# Shaping a minibinder against phosphinothricin acetyltransferase

The target is a bacterial phosphinothricin acetyltransferase.

Target sequence: MLIRDTVTEDLPSILEIHNDAIRNTTAIWDETEVGLDERMEWLDGRLRAGYPVLTAVVDGNVAGYASYSQWRPKSGYRLTMEHSVYVHNGFHRRGIASALLTELIERARGAEVHALVGVIESLNTTSIALHEKFGFVTVGEMPEVGIKFDRWLDLTLMQLTL

Starting binder sequence: SKEAIIKAEMVLKANKYFYRRYQKDLEAAEPGSPEAKEYERKIQDIKTEPIYQKAKAVLKEAAAQ

The two are predicted to dock like this:
């Protein structure tokens, strides 16, 4: 398994992973899939802001990706980052999310980020447990703040202070 | 295959997008600055990227069939 910086040829696979999360999961609280243009602009924006975008490669295949960006727009949040980690549905339970999160935290420490915030749908107990293993602590719960698949979704906020 | 052609077309589109973006960045940057040198490096990397050349070959082979 290789964890590396994302390159432009990763974008078709990133698009596939992102749209699968939209269609089939509560990891992304959007209901409309995106095109390649949106993912190109997303990558460009992250890189211009100086934020890492990481790709996991397994047997020559893109198996997942991760990034972070400023938690909220106001400049006072400039050392607090919201992160996300996505794994291709064919590559679950191979330690890919853990490897991506390990490297992402290392990049955050190197950039002197003070806090990482995970925003997790509350029924995703697997992701919550993973984050707890990395030292994230649940700092808030917001019931019924999102809607997807014709049901209300609860949000769990988890924080790691670096 | 059809999936390989679609993926190759996406790679070419993405590389063209970033090439154009870095060219604009270079034009806006102060000549000789560290920023200008970084954009020159990024442009050169796109031009020499082996996967970009492979995507072009896939599309050329498909057009010949």
């Amino acid at each position: 398994m290789l964890i590396r910086d994302t390159v432009t040829e990763d974008l078709p696979s990133i698009l596939e992973i992102h749209n699968d999360a939209i269609r089939n999961t509560t990891a992304i609280w959007d209901e409309t899939e995106v095109g390649l243009d949106e993912r190109m602009e997303w990558l460009d924006g992250r890189l211009r802001a100086g934020y890492p975008v990481l790709t996991a490669v397994v047997d020559g295949n893109v198996a997942g990706y991760a990034s972070y960006s400023q938690w909220r727009p106001k400049s006072g949040y400039r050392l607090t980052m919201e992160h996300s980690v996505y794994v291709h549905n064919g590559f679950h339970r191979r330690g890919i999310a853990s490897a991506l999160l390990t490297e992402l935290i290392e990049r955050a420490r190197g950039a002197e980020v003070h806090a990482l915030v995970g925003v997790i749908e509350s029924l995703n107990t697997t992701s919550i447990a993973l984050h707890e293993k990395f030292g994230f602590v649940t700092v808030g719960e917001m019931p019924e703040v999102g809607i997807k698949f014709d049901r209300w979704l609860d949000l769990t906020l988890m924080q790691l202070t670096l | 295959s059809k999936e390989a052609i679609i993926k190759a077309e996406m790679v070419l589109k993405a590389n063209k997008y970033f090439y154009r973006r870095y060219q604009k960045d270079l034009e806006a940057a102060e000549p000789g600055s560290p920023e200008a040198k970084e954009y020159e490096r990024k442009i050169q990397d796109i031009k020499t990227e082996p996967i970009y050349q492979k995507a072009k070959a896939v599309l050329k082979e498909a057009a010949a069939q």

Every structure and every shift in binding described here is a computed prediction, not a measurement.

## The binder's first helix

What happens when binder Met10 changes to Val and Tyr17 to Lys? The variant ranks far worse than the starting design and has no reliable modelled position on the target. Met10 originally rests against target Pro12, Leu15 and Leu36, while Tyr17 covers target Met40 and hydrogen-bonds to Asp44. Valine is shorter and lysine has no ring, so either mutation could weaken the nonpolar packing.

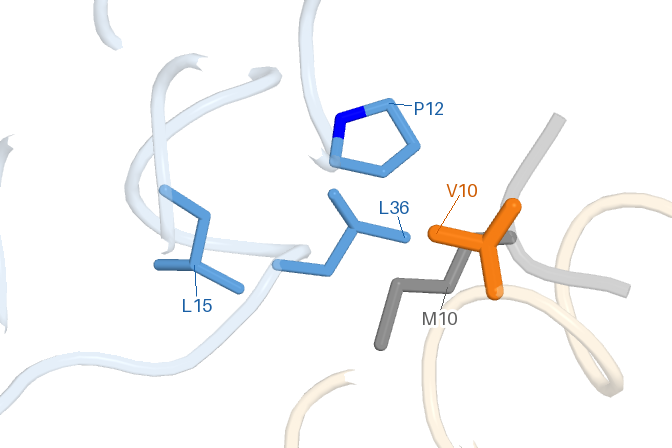
Binder Met10 to Val, with the old side chain in gray, the new one in orange, and target Pro12, Leu15 and Leu36 in blue. Each close-up shows one of several predicted models, with close polar atoms joined by dashes; some don't hold up in repeat predictions, and the text doesn't count them.

How does the binder fare with Ala14 to Gln and Asp25 to Ser? Predicted affinity decreases sharply, and no dependable complex emerges. Glutamine brings a polar amide to where alanine touched target Met40, and serine cannot keep the aspartate's salt bridge to target Arg48. Both are plausible costs.

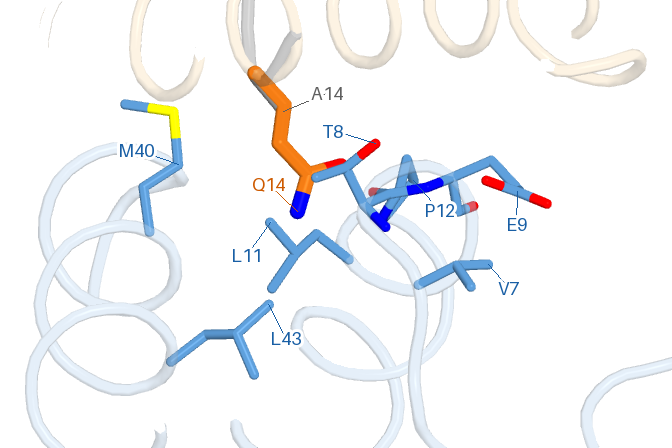
Ala14 to Gln, overlaid on the earlier pose near target Leu11, Pro12 and Met40.

What about binder Val11 to Lys with Phe18 to Trp? The pair is predicted to impair binding severely, leaving the binder's placement uncertain. In the current lead, Val11 touches target Glu9, and Phe18 nestles among target Thr8, Met40, Leu43 and Asp44. Lysine would seem to suit a neighboring glutamate, so the bulkier tryptophan is a suspect, though this round cannot separate them.

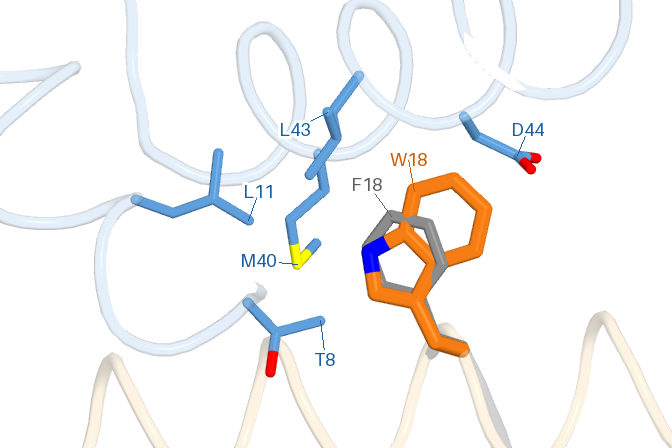
Phe18 to Trp, overlaid on the earlier pose among target Thr8, Met40 and Leu43.

What does binder Phe18 to Val do alone? It ranks far worse, with no convincing docked arrangement. This time the loss belongs to a single position. Valine is hydrophobic too, but its short, branched side chain probably cannot span the space between target Thr8, Met40 and Leu43 as the ring does.

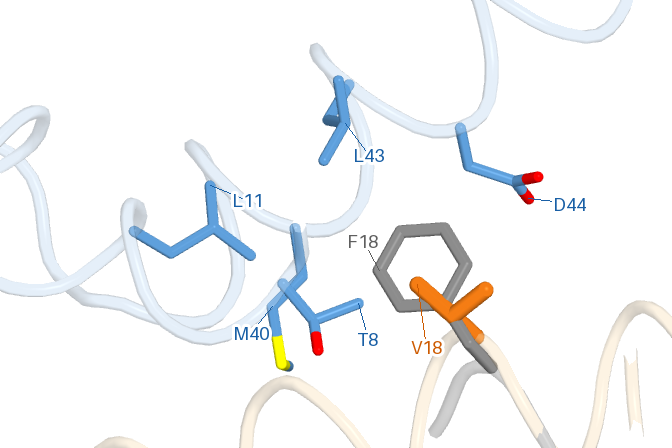
Phe18 to Val, set on the earlier pose beside target Thr8, Met40 and Leu43.

## Helix 3 and the contact face of helix 1

Does Ile51 to Val, in the binder's third helix, make a difference? Predicted affinity is essentially unchanged, and the current lead keeps isoleucine. Both side chains lie against target Glu9, which suggests that isoleucine's extra carbon adds little.

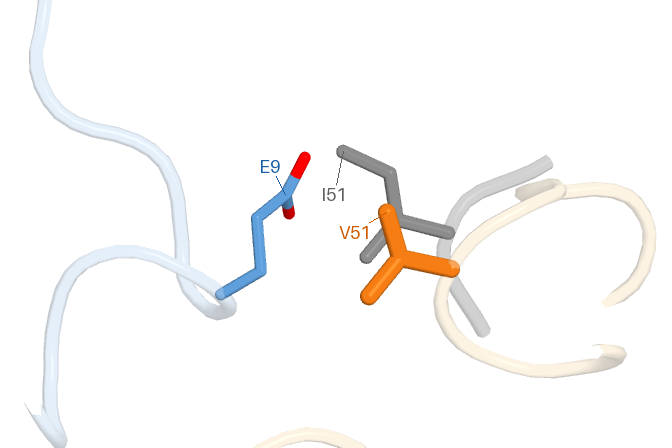
Ile51 to Val next to target Glu9.

What follows from binder Lys13 to Arg and Tyr17 to Asn? Predicted affinity decreases steeply, and the model cannot settle on a complex. Lys13 normally runs along target Leu36 and Met40 and forms a salt bridge with Asp37. Arginine keeps that charge, whereas asparagine gives up the tyrosine's broad surface against target Met40, making it the likelier, though unproven, cause.

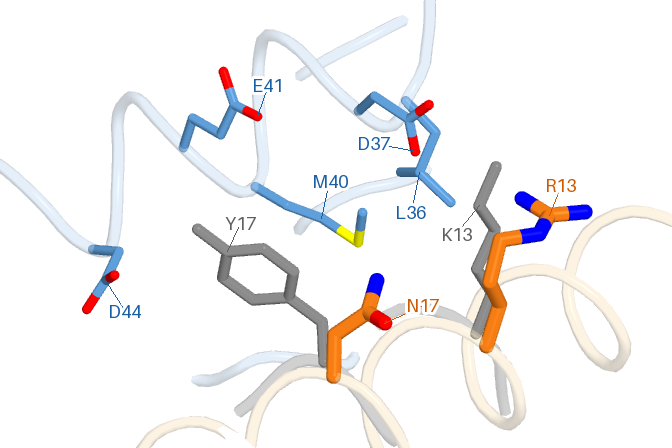
Lys13 to Arg and Tyr17 to Asn on the earlier pose, with target Asp37, Met40 and Asp44.

How do binder Lys7 to Phe and Met10 to Arg compare with the current lead? Together they rank far worse and yield no trustworthy placement. Both original residues touch target Pro12, and the methionine also reaches target Leu15 and Leu36. Pressing a charged arginine into that oily patch is probably costly, although the phenylalanine may contribute.

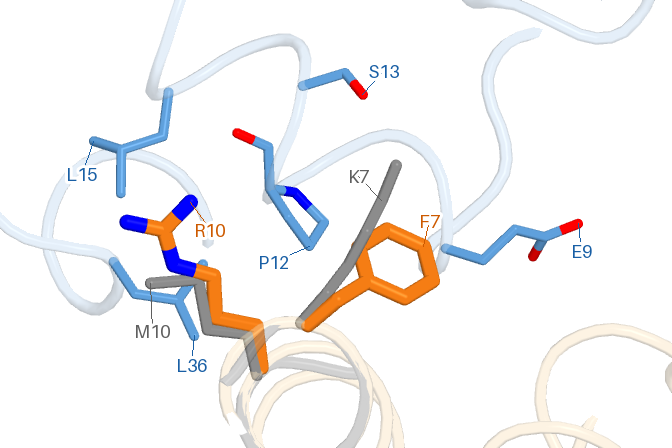
Lys7 to Phe and Met10 to Arg on the earlier pose, near target Pro12, Leu15 and Leu36.

And binder Phe18 to Asn with Asp25 to Gln? These mutations are predicted to impair binding greatly, and the new contacts cannot be assigned. A small amide replaces the ring beside target Met40 and Leu43, and a neutral one replaces the charge facing target Arg48. Given the valine result, losing the ring may be explanation enough.

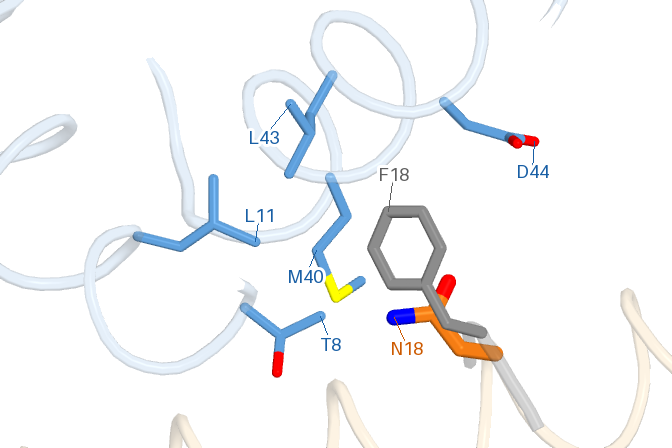
Phe18 to Asn, superimposed on the earlier pose by target Met40, Leu43 and Asp44.

Where does the binder land with Lys7 to Met and Phe18 to Ile? It ranks far worse, without a well-defined binding mode. Methionine could plausibly preserve the lysine's contact with target Pro12. Isoleucine, like valine, branches close to the backbone and probably lacks the reach of the flat ring.

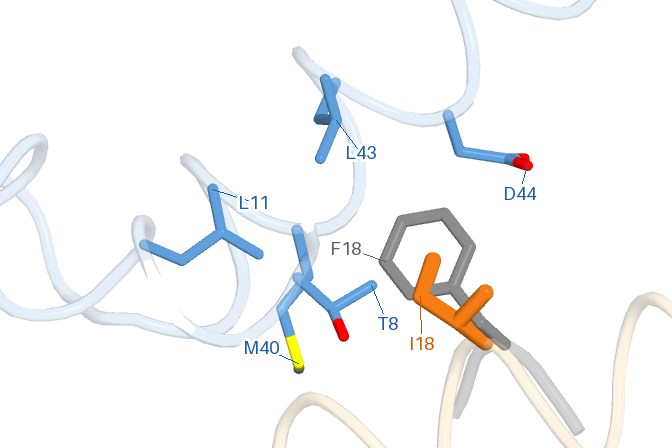
Phe18 to Ile amid target Thr8, Leu11, Met40 and Leu43.

## The aromatic pair and its neighbors

What is the effect of binder Tyr17 to Phe? Predicted affinity increases, and this variant becomes the current lead. Removing the hydroxyl ends the hydrogen bond to target Asp44, but the ring still lies on Met40 and Asp44 and now meets target Glu41. Binder Arg21 also gains a salt bridge to that glutamate. The ring appears to be the useful part, while the hydroxyl may not have repaid the cost of shedding its water.

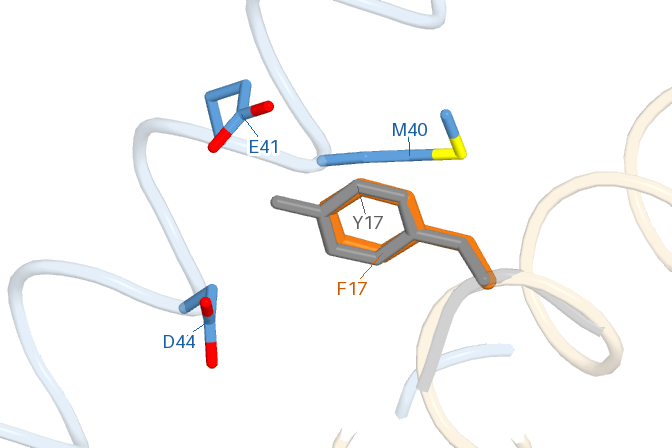
Tyr17 to Phe against target Met40, Glu41 and Asp44.

With Phe17 in place, what do binder Lys13 to Met and Phe18 to Ile do? They are predicted to impair binding heavily, and no credible complex forms. Methionine might still cover target Leu36 and Met40, but it cannot form the salt bridge to Asp37. Because the Phe18 ring goes too, the value of that bridge remains unknown.

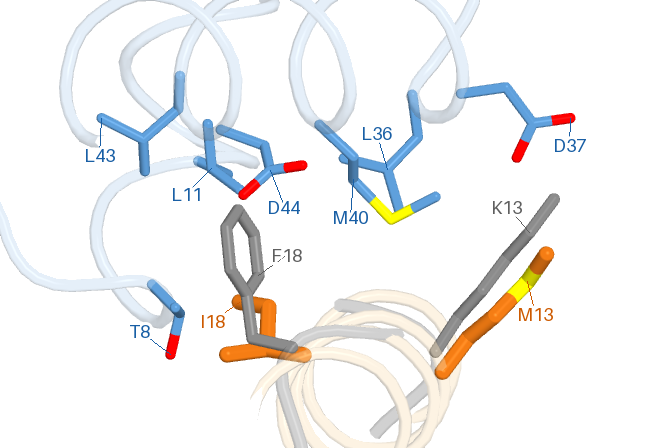
Lys13 to Met and Phe18 to Ile on the earlier pose, facing target Asp37, Met40 and Leu43.

Suppose binder Val11 changes to Glu and Arg21 to Leu? The result ranks far worse, with its position on the target unresolved. Val11 was touching target Glu9 and Pro12, and Arg21 was paired with target Glu41 and Asp44. Adding a negative charge and removing a positive one both seem poorly suited to this acidic surface.

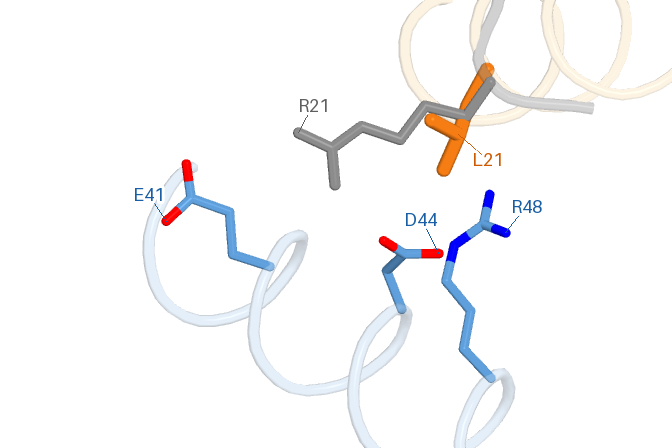
Arg21 to Leu near target Glu41, Asp44 and Arg48.

How does binder Phe18 to Leu fare alongside Asp25 to Met? There is a large decrease in predicted affinity, and the docking is unreliable. Leucine keeps hydrophobic character beside target Met40 and Leu43 but lacks the flat aromatic face, while methionine forfeits the salt bridge to target Arg48. This fits a need for phenylalanine's shape without isolating it.

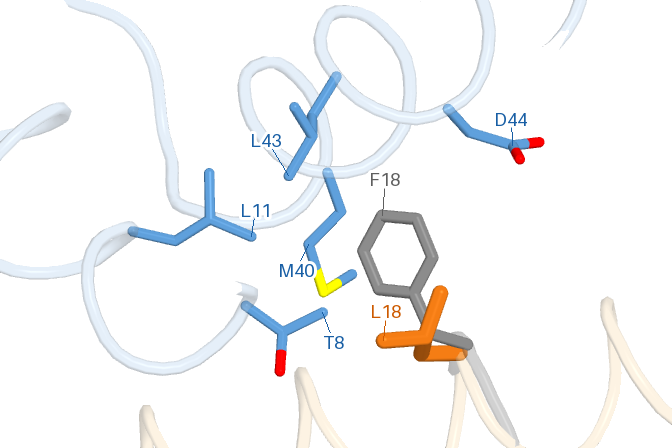
Phe18 to Leu, laid over the earlier pose with target Thr8, Met40 and Leu43.

What comes of binder Lys7 to Met with Arg21 to His? This variant ranks worse than the current lead. Met7 retains the contact with target Pro12. His21 hydrogen-bonds to target Asp44 and Arg48, replacing the arginine's salt bridges to target Glu41 and Asp44. A mostly neutral histidine is probably a weaker partner for those acids, although the methionine could share responsibility.

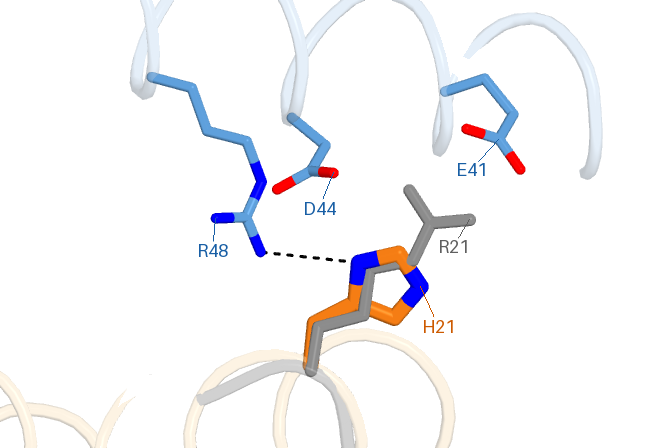
Arg21 to His beside target Glu41, Asp44 and Arg48.

## Around target Thr8, Glu9 and Pro12

What do binder Lys7 to His and Glu49 to Ser bring? They are predicted to improve binding, and both are carried forward. His7 stays against target Pro12. In the binder's loop, Glu49 sat close to the like-charged target Glu9, whereas Ser49 hydrogen-bonds to it. Binder Ala14 also picks up a contact with target Leu11. Trading repulsion for a hydrogen bond is an appealing explanation, but neither mutation is tested alone.

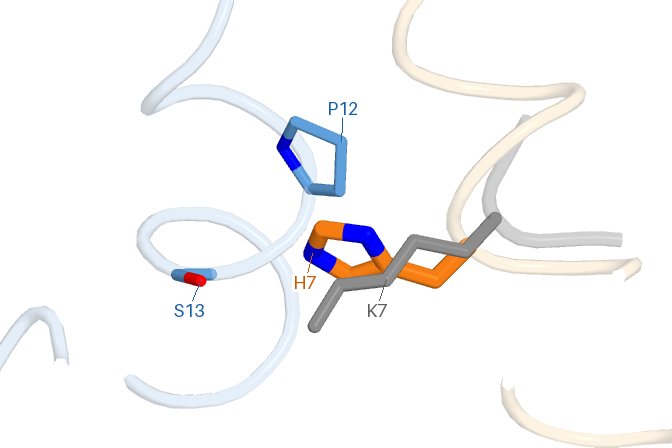
Lys7 to His by target Pro12 and Ser13.

How does the binder respond to Ile46 to Lys, in helix 2, and Ser49 to His? It ranks about the same, so neither mutation is kept. Ile46 only grazes target Thr8 and Glu9, while Lys46 hydrogen-bonds to the former and forms a salt bridge with the latter. However, His49 touches target Glu9 without the serine's hydrogen bond, and binder Asn15 loses its hydrogen bond to target Thr8 and its contact with Glu9. The gains and losses may cancel.

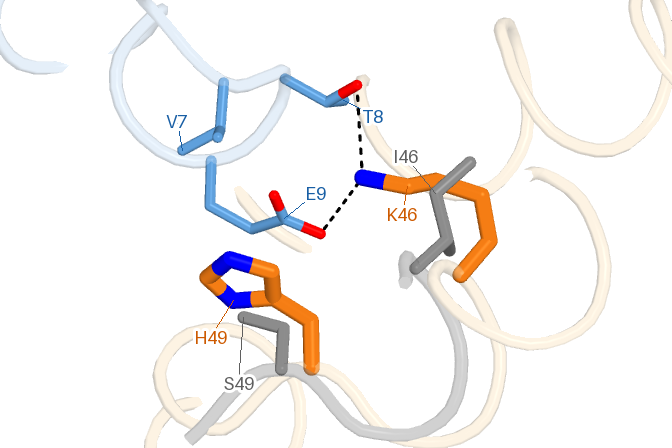
Ile46 to Lys and Ser49 to His near target Val7, Thr8 and Glu9.

What happens with binder Ala14 to Ile and Ile46 to Leu? Predicted affinity increases, and the current lead takes on both mutations. Alanine reached only target Leu11 and Met40, but Ile14 extends to Thr8, Pro12 and Leu36 as well. Leu46 merely brushes target Thr8. Elsewhere, binder Val11 loses touch with target Glu9 and Pro12, binder Asn15 loses its hydrogen bond to target Thr8, and binder Arg21 comes near the like-charged target Arg48. Fuller packing by Ile14 probably outweighs these costs, though its effect is not isolated.

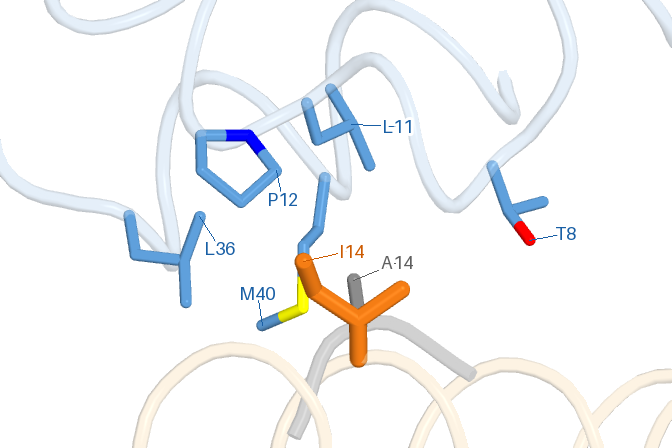
Ala14 to Ile among target Thr8, Leu11, Pro12, Leu36 and Met40.

And if binder Ile14 changes to Leu and Phe17 to Ala? The pair ranks far worse and is not kept, and its bound structure is uncertain. Alanine removes the ring that covered target Met40, Glu41 and Asp44, probably leaving a gap. Leucine's different branching may also fit less well between target Leu11 and Leu36.

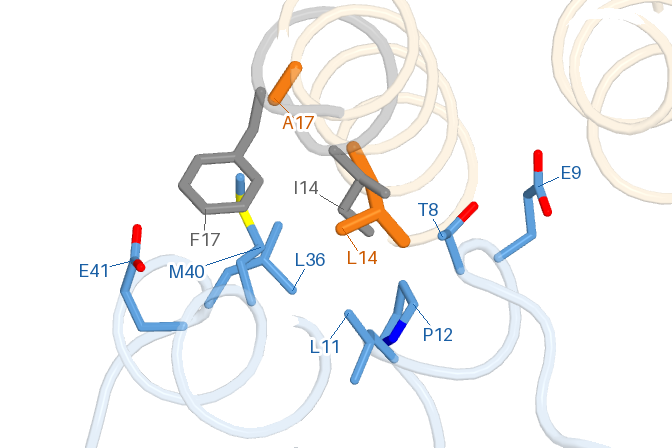
Ile14 to Leu and Phe17 to Ala with target Leu11, Leu36, Met40 and Glu41.

## The interface as a whole

The best design overall carries Lys7 to His, Ala14 to Ile, Tyr17 to Phe, Ile46 to Leu and Glu49 to Ser. It ranks far better than the start, and its interface is predicted with confidence.

Final binder sequence: SKEAIIHAEMVLKINKFFYRRYQKDLEAAEPGSPEAKEYERKIQDLKTSPIYQKAKAVLKEAAAQ

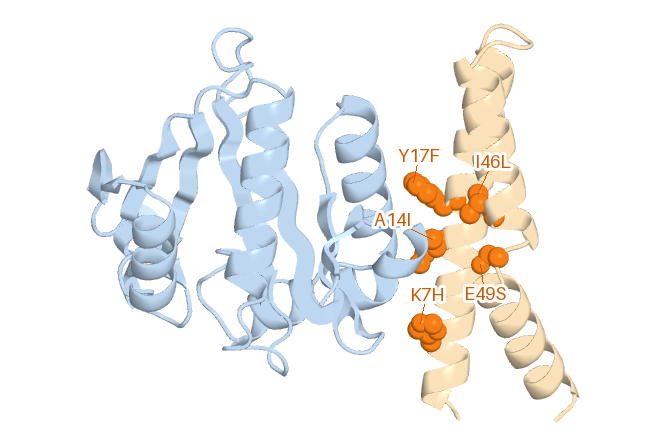
The final complex, with the target in pale blue, the binder in pale orange and the side chains that differ from the start as orange spheres.

So what does this target want from a binder? The predictions favor a hydrophobic strip along binder helix 1. Met10 covers target Pro12 and Leu36, while binder Ile14, Phe17 and Phe18 surround target Met40. The two rings have the most direct support: in single mutations, phenylalanine outranks tyrosine at position 17 and far outranks valine at position 18.

Around that strip, the favored design matches charges, with binder Lys13 facing target Asp37, binder Arg21 facing target Glu41 and Asp44, and binder Asp25 facing target Arg48. A small, neutral hydrogen-bond donor at binder position 49 appears to suit target Glu9. These preferences rest on paired mutations and are less certain. Binder positions 7, 46 and 51 seem more forgiving.

The predictions argue against replacing Phe18, removing the ring at binder position 17, putting charged or polar groups into the hydrophobic strip, or pointing acidic side chains at target Glu9. Extra hydrogen bonds at the rim do not necessarily raise predicted affinity, particularly when they displace existing ones.